The target is the Lcl C-terminal domain-containing protein from Xanthomonadales, possibly a single domain of it. Its site combines strand residues with a stretch of loops, and the binder is an antibody Fv.

Target sequence: MLTLKIHPEGTVDIGIDSPAAGITVSAPAPLLPPKLEWSATLCDGKSVDYAAAEKACAALGEGWRLPTRMELESILDLTRHNPAIDTVRFPDTKSDWYWTSTPCSWAPSCAWIVSFDRGDAGHNDRYGKACVRAVRVVSAGQ

Starting design: VH: QVQLKESGPGILQPSQTLSLTCSFSGFSLSKVGTLISWIRQPSGKGLEWLAHINWQDNKVYNPSLKSRLKISKDTSNNQVFLKITSVDTADTATYYCVQPKEHYWGQGTSVTVSS VL: DIVLTQSPGSLAVSLGQRATISCRASESLLYDGDNYLHWYQQKPGQPPKLLIYRASNRASGIPDRFSGSGSRTDFTLTINPVEADDVATYYCQQRYEPPLTFGAGTKLEIK

Computed backbone of the complex, before any changes:
Amino acid sequence: MLTLKIHPEGTVDIGIDSPAAGITVSAPAPLLPPKLEWSATLCDGKSVDYAAAEKACAALGEGWRLPTRMELESILDLTRHNPAIDTVRFPDTKSDWYWTSTPCSWAPSCAWIVSFDRGDAGHNDRYGKACVRAVRVVSAGQ
Amino acid sequence: QVQLKESGPGILQPSQTLSLTCSFSGFSLSKVGTLISWIRQPSGKGLEWLAHINWQDNKVYNPSLKSRLKISKDTSNNQVFLKITSVDTADTATYYCVQPKEHYWGQGTSVTVSS
Amino acid sequence: DIVLTQSPGSLAVSLGQRATISCRASESLLYDGDNYLHWYQQKPGQPPKLLIYRASNRASGIPDRFSGSGSRTDFTLTINPVEADDVATYYCQQRYEPPLTFGAGTKLEIK
Repeated sequence: MLTLKIHPEGTVDIGIDSPAAGITVSAPAPLLPPKLEWSATLCDGKSVDYAAAEKACAALGEGWRLPTRMELESILDLTRHNPAIDTVRFPDTKSDWYWTSTPCSWAPSCAWIVSFDRGDAGHNDRYGKACVRAVRVVSAGQ
Repeated sequence: QVQLKESGPGILQPSQTLSLTCSFSGFSLSKVGTLISWIRQPSGKGLEWLAHINWQDNKVYNPSLKSRLKISKDTSNNQVFLKITSVDTADTATYYCVQPKEHYWGQGTSVTVSS
Repeated sequence: DIVLTQSPGSLAVSLGQRATISCRASESLLYDGDNYLHWYQQKPGQPPKLLIYRASNRASGIPDRFSGSGSRTDFTLTINPVEADDVATYYCQQRYEPPLTFGAGTKLEIK
């Protein structure tokens, strides 16, 4: 007989009542997504190479970095364009390509970029140029 | 279908400038993320990467040769150019142009620097 | 510059047997869980042909008798079983950082 007990904090106890074994499985609570803090567009809105982008993020202080592709795509608003973002939250977003830290599948000297014109993804050589927005984890998911 | 074809002088003398052209079809250097590389191979020897140029006109050179290399493109005519100044016999090789992801190589053009 | 050292320089293998080619990098090629080491096959008079990308992934159209393995600095190309069509020179290449560099090559022959 399979039993399930769900606790108010989200943990789940799974019990299996079997003649061969009394197996109890406890699944951990689902991890909440980390809360992210976003900078303004850096470098006065100018496109810079990847090394300069990393330096600009680091200059903001501890924990600041380039976002992953998934992180940066999470602030796209595909119901908008030019820029494809909530401009109340992000009023200084350029309708241009922004760096991510996600490497291309064929070379780490190349990274993904995300367009805030229409929300496209692309990739660029790290000596090429793109705009910069930093991210920081404020708290691990609760 | 992607195709690349190299052309060059065949034979030249030391101290001259080697000029190479890569003519390609099936893609455009105006498309985000595209690039073209030049690679050479002396006869019976290994491969040496020289340079690449990307869709933003960004250029990266092999540092051992950087002072002698110039790469450029003509996006509207689907061409990429490589110049190597002050050639000597060590520059004798087959020269290839290569589309990103290394799937598409030209047939190569043979260059001999003879005294 | 990242130096790739291939061994052996040449290799003679009987039809139907296993061939093993080594490539050692002077620096780790591991980035974000992937190793940026590639293997090429080159037959005389032809440009190189991609066999394996990112250490272990076969390129489109490459038979499964070609396999790659290894991580960080030590990589292996295995051809098993060897067929007559495999007579060629094999090169490893790193695409970890410019300048992009190649191994010196391993010439495979049938004995």

On the target, the strands supply Trp97, Ile113 and Gly122 to Asp125, while the loops supply Pro103 to Ser109 and Arg126 to Lys129. Binder residues are marked VH or VL and numbered sequentially along each chain. All structures and binding effects described here are computed, and none is measured.

Is the variant with VH Thr34Val and VL Arg95Asn predicted to bind more strongly or more weakly than the starting design? More strongly, and it becomes the running best. In CDR-L3, the long, charged VL Arg95 only grazes target Trp106 to Ser109, whereas the compact asparagine hydrogen-bonds to the backbone of Trp106. VH position 34, in CDR-H1, has no lasting contact either way. Nearby, VH Asn54 gains a hydrogen bond to target Asp125, and VH Asn58 shifts its bond from Asp125 to the Tyr127 backbone. The new bonds may explain the gain, but neither mutation can be credited alone.

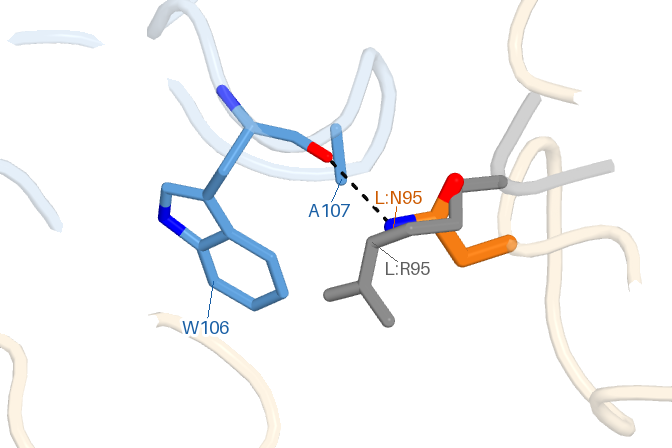
VL Arg95Asn beside target Trp106 and Ala107, with the old side chain gray, the new one orange and target residues blue. In every panel, a dashed line is a polar contact in that particular model; some don't hold up in repeat predictions, and the text doesn't count them.

Does VH Val32Ser disrupt the modelled association with the target? Yes, association suffers. This CDR-H1 valine rests against target Trp97. Serine gives that up for hydrogen bonding with His123, while VH Trp55 gains contact with target Ile113. The polar bonds apparently do not repay the loss of a nonpolar group against the tryptophan ring.

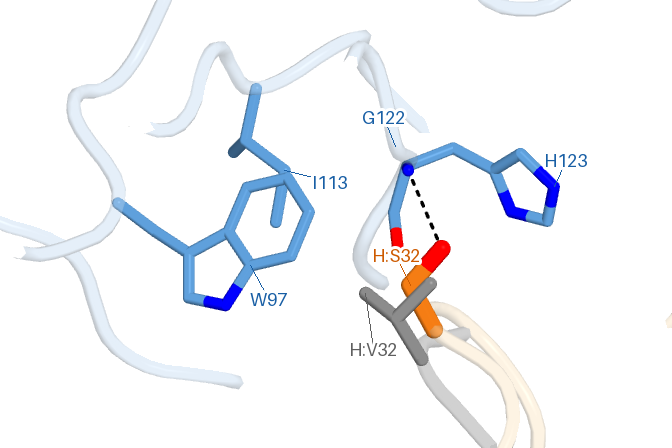
VH Val32Ser with target Trp97, Ile113, Gly122 and His123.

How does VH Pro100Tyr affect predicted recognition of the target? Recognition looks essentially the same, and the running best stays. Neither residue at this CDR-H3 position keeps a contact with the target, so the added ring has no evident partner. VH Val32 picks up contact with target Gly122, to no clear benefit.

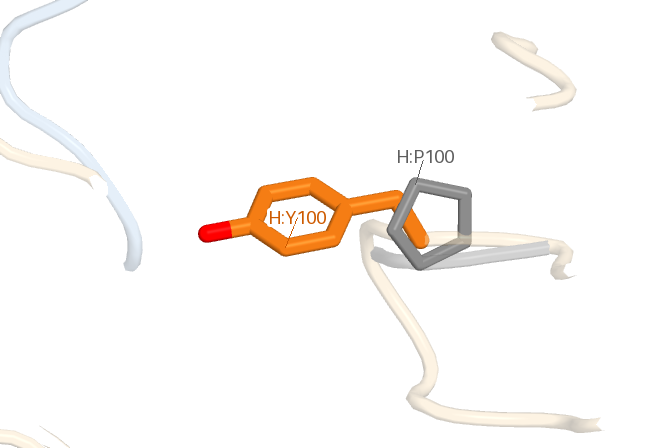
VH Pro100Tyr, with no target residue near enough to be drawn.

Could VH Gly33Asn with VL Arg54Ser give a tighter predicted hold? No, a far looser one. In the running best, VH Gly33 in CDR-H1 forms a backbone-to-backbone hydrogen bond with target His123, and VL Arg54 in CDR-L2 lies against target Ser105 and bonds to its backbone. The variant cannot be placed reliably on the target, so its contacts are unknown. A side chain at VH 33 may crowd the close backbone approach, or serine may be too short to reach Ser105.

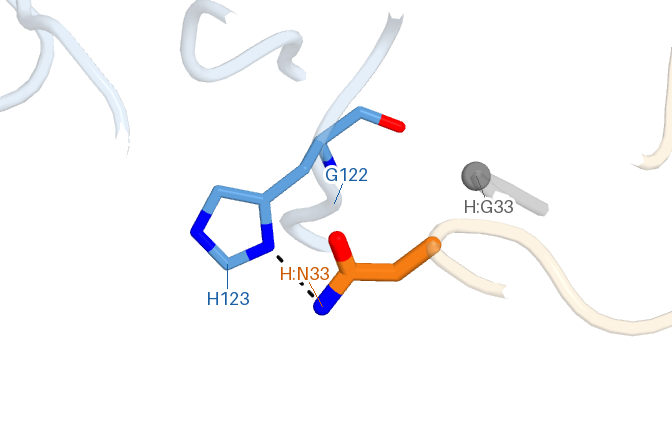
VH Gly33Asn with target Gly122 and His123.

Is the VH Asn58Ser variant expected to be a stronger or weaker binder than the running best? Stronger, and the mutation is carried forward. In CDR-H2, the asparagine bonds to the backbone of target Tyr127 and presses against Tyr127 and Gly128. Serine keeps the bond without that packing. The smaller polar residue may fit this loop more comfortably, although the contacts alone do not explain the gain.

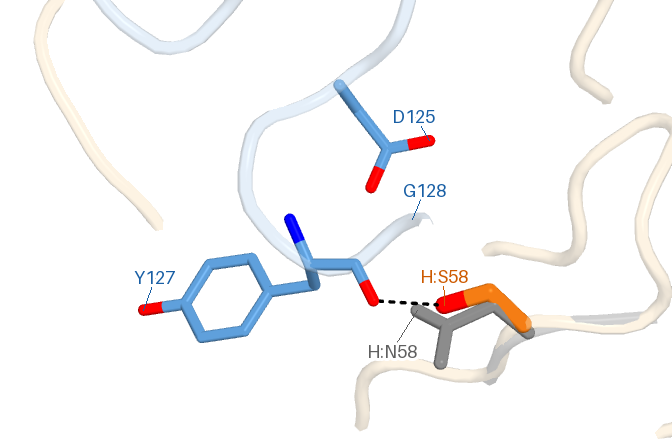
VH Asn58Ser with target Asp125, Tyr127 and Gly128.

Do VH Val32Ser and VH Lys101Gly together disrupt the computed association? Yes, it weakens. Serine again trades target Trp97 for bonds to His123. In CDR-H3, VH Lys101 lies against target Trp106, a contact that glycine cannot supply, and VL Asn95 also loses its bond to the Trp106 backbone. Less contact with both tryptophans is a plausible cause, though the serine is unfavorable even alone and the glycine's share is uncertain.

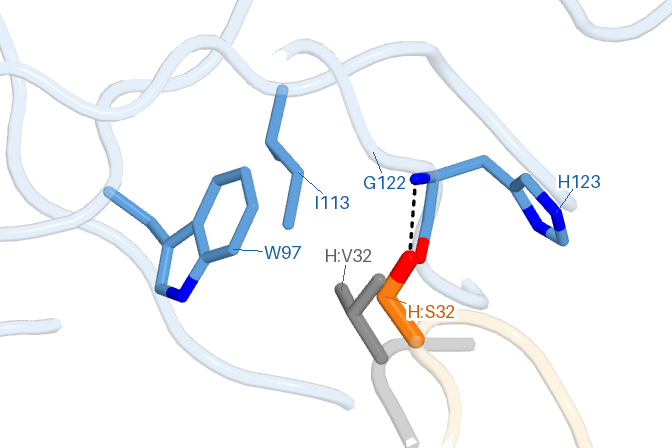
VH Val32Ser near target Trp97, Ile113, Gly122 and His123.

What does VH Asn54Arg do to modelled recognition? Recognition suffers greatly. This CDR-H2 asparagine hydrogen-bonds to target Asn124 and Asp125, and with arginine no trustworthy binding arrangement emerges. A positive charge might seem a good match for Asp125, but arginine is probably too long for a spot where a short amide reaches both neighbors.

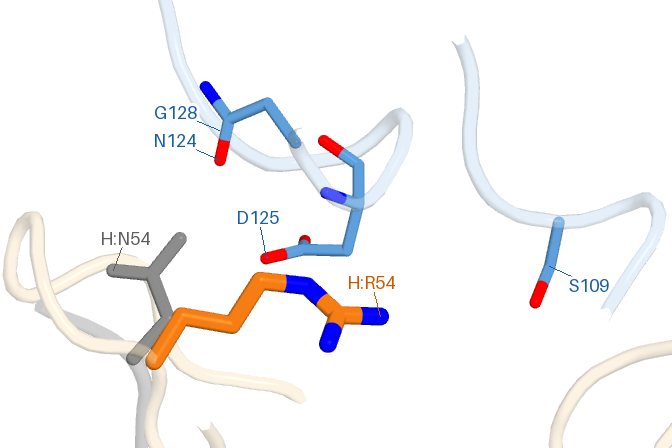
VH Asn54Arg laid onto the earlier design's pose, with target Ser109, Asn124, Asp125 and Gly128.

Could VH Pro100Tyr with VL Asp34Asn tighten the predicted hold? Yes, and this variant becomes the running best. The tyrosine now rests on target Ala107, where proline has no stable contact. VL position 34, in CDR-L1, loses a negative charge but stays out of steady contact. VH Asn54 also settles against target Asp125, and VL Asp32 against target Pro103. Since the tyrosine alone made little difference earlier, the gain may depend on VL Asn34, on the pairing, or on the VH Ser58 acquired in between.

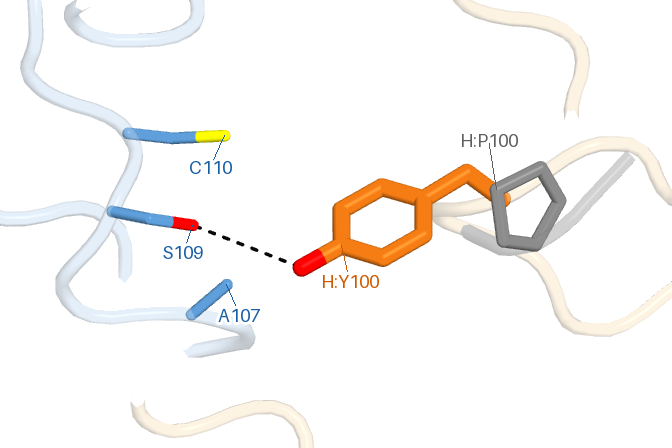
VH Pro100Tyr with target Ala107, Ser109 and Cys110.

Is the VL Leu100Tyr variant a stronger or weaker binder in the predictions? Weaker. The CDR-L3 leucine has no persistent target contact, while tyrosine adds a hydrogen bond to target Ser109. The contacts do not account for the decline. Perhaps fitting the larger ring costs more than the bond returns.

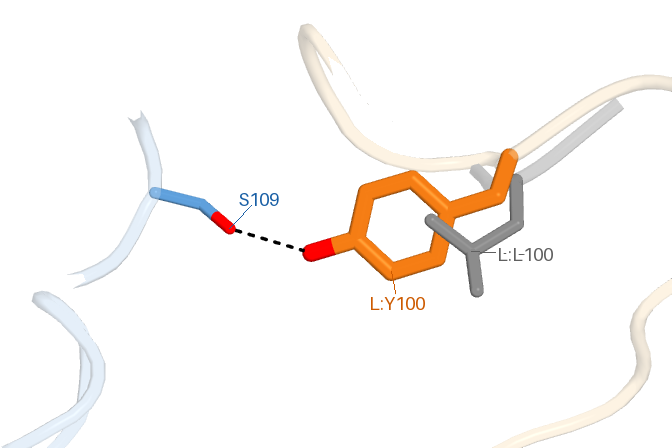
VL Leu100Tyr with target Ser109.

Do VH Trp55Tyr and VH Lys101Leu disrupt the predicted association? Yes, severely. In the running best, VH Trp55 in CDR-H2 both lies against and hydrogen-bonds to target Asn124, while VH Lys101 rests on target Trp106 and bonds to His123. The variant has no dependable modelled position on the target. Tyrosine changes the ring's size and the placement of its donor, and leucine has no side-chain donor at all, so either could be responsible.

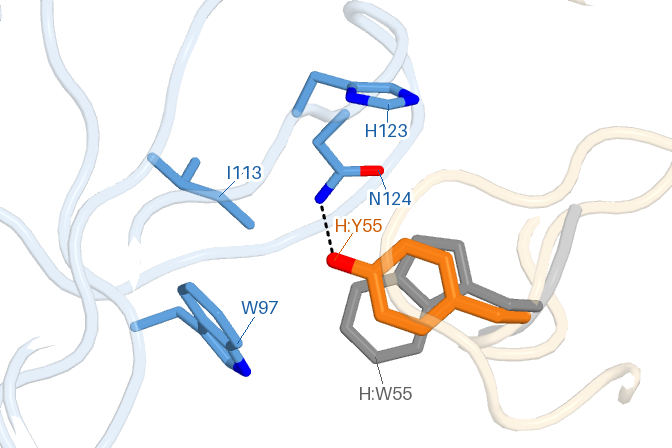
VH Trp55Tyr with target Trp97, Ile113, His123 and Asn124.

How do VH Lys31Asp and VL Leu100Tyr affect computed recognition? Recognition declines. The charge reversal in CDR-H1 involves no steady target contact before or after, and the tyrosine again bonds to target Ser109. The result resembles that of the tyrosine alone, so the aspartate offers no evident rescue.

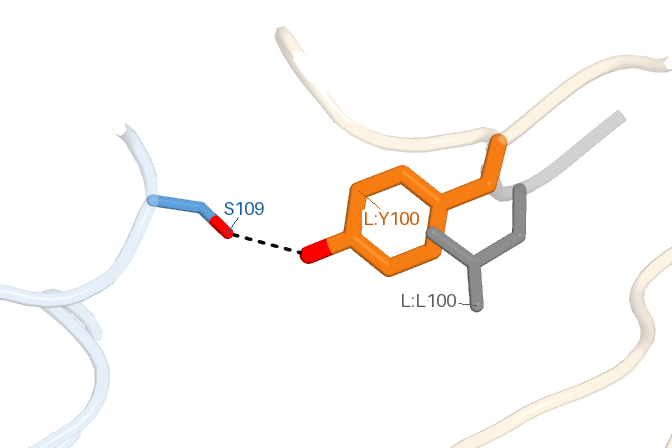
VL Leu100Tyr beside target Ser109.

Could VH Val32Ser with VH Val60Ile give a tighter modelled hold? No, a much looser one. Serine loses target Trp97 and this time merely brushes Gly122 and His123. In CDR-H2, isoleucine leans on target Tyr127 just as valine does. VH Trp55 gains contact with target Trp97 and Ile113, while VH Asn54 no longer rests against Asp125. Every variant with VH Ser32 so far fares worse, but the larger drop here could also involve the isoleucine.

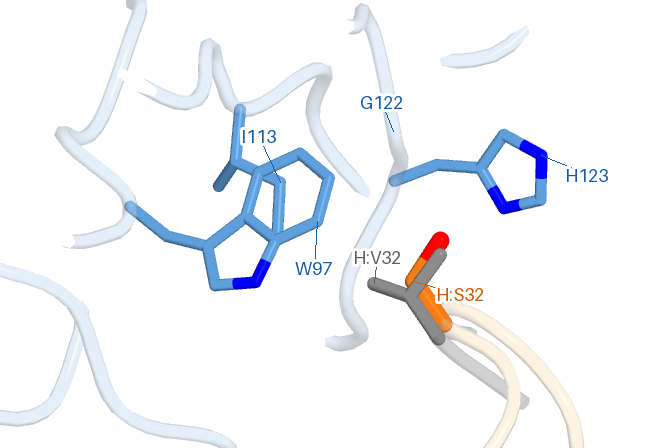
VH Val32Ser alongside target Trp97, Ile113, Gly122 and His123.

Is the VH Ile36Val variant predicted to be stronger or weaker than the running best? Neither, it is about on par and is not kept. Neither side chain at this CDR-H1 position engages the target, and trimming a methyl group appears to be tolerated.

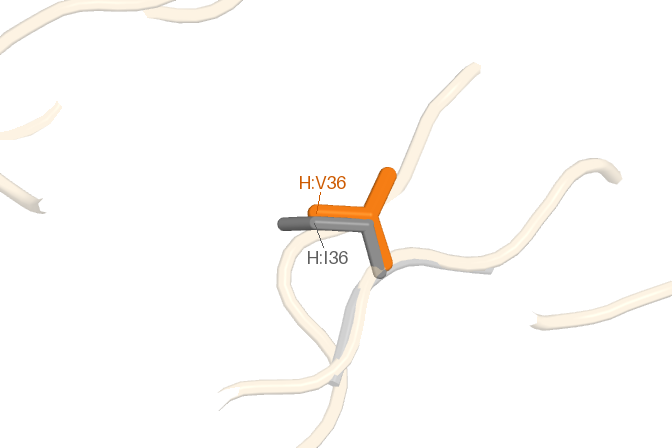
VH Ile36Val, with no target residue close enough to be drawn.

Does VL Tyr31Ala disrupt the modelled association? Yes, greatly. This CDR-L1 tyrosine lies against target Pro103 and Pro108 and hydrogen-bonds to Arg126, whereas alanine only skims Pro108. Aromatic rings pair well with proline, and losing both the packing and the bond probably explains the drop.

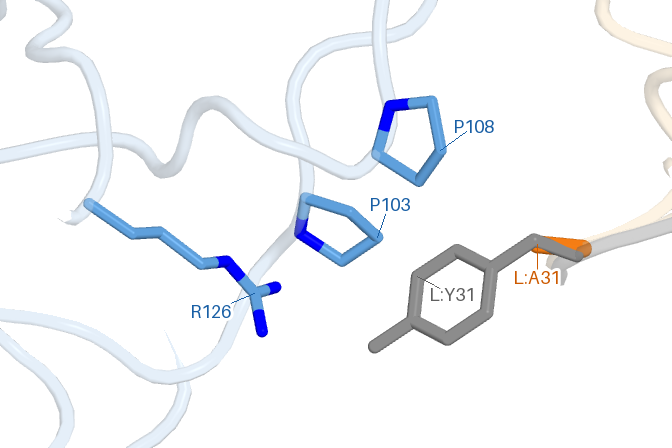
VL Tyr31Ala with target Pro103, Pro108 and Arg126.

The best design overall carries VH Thr34Val, Asn58Ser and Pro100Tyr, with VL Asp34Asn and Arg95Asn. It is predicted to bind far better than the start, and its modelled interface is moderately confident.

Final design: VH: QVQLKESGPGILQPSQTLSLTCSFSGFSLSKVGVLISWIRQPSGKGLEWLAHINWQDSKVYNPSLKSRLKISKDTSNNQVFLKITSVDTADTATYYCVQYKEHYWGQGTSVTVSS VL: DIVLTQSPGSLAVSLGQRATISCRASESLLYDGNNYLHWYQQKPGQPPKLLIYRASNRASGIPDRFSGSGSRTDFTLTINPVEADDVATYYCQQNYEPPLTFGAGTKLEIK

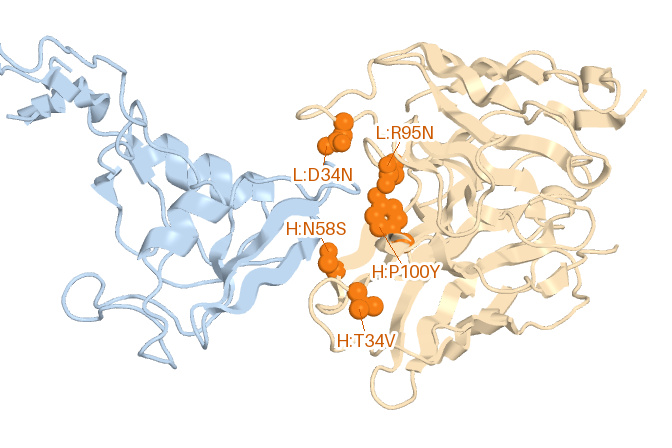
The whole final complex, with the target pale blue, the binder pale orange and side chains that differ from the start as orange spheres.

Against this target, the predictions favor an aromatic residue with a polar tip at VL 31, meeting target Pro103, Pro108 and Arg126, and a nonpolar valine at VH 32 against target Trp97. They also favor short polar side chains: asparagine at VH 54 for target Asn124 and Asp125, and serine at VH 58 for the Tyr127 backbone. VL Asn95, bonding to the target's Trp106 backbone, and VH Tyr100, resting on Ala107, belong to favorable pairs of mutations. VH Gly33, Trp55 and Lys101 and VL Arg54 seem worth keeping, though they are changed only in combination.

The predictions disfavor serine at VH 32, arginine at VH 54, alanine at VL 31 and tyrosine at VL 100. On this surface, a new hydrogen bond is not enough by itself to improve predicted binding.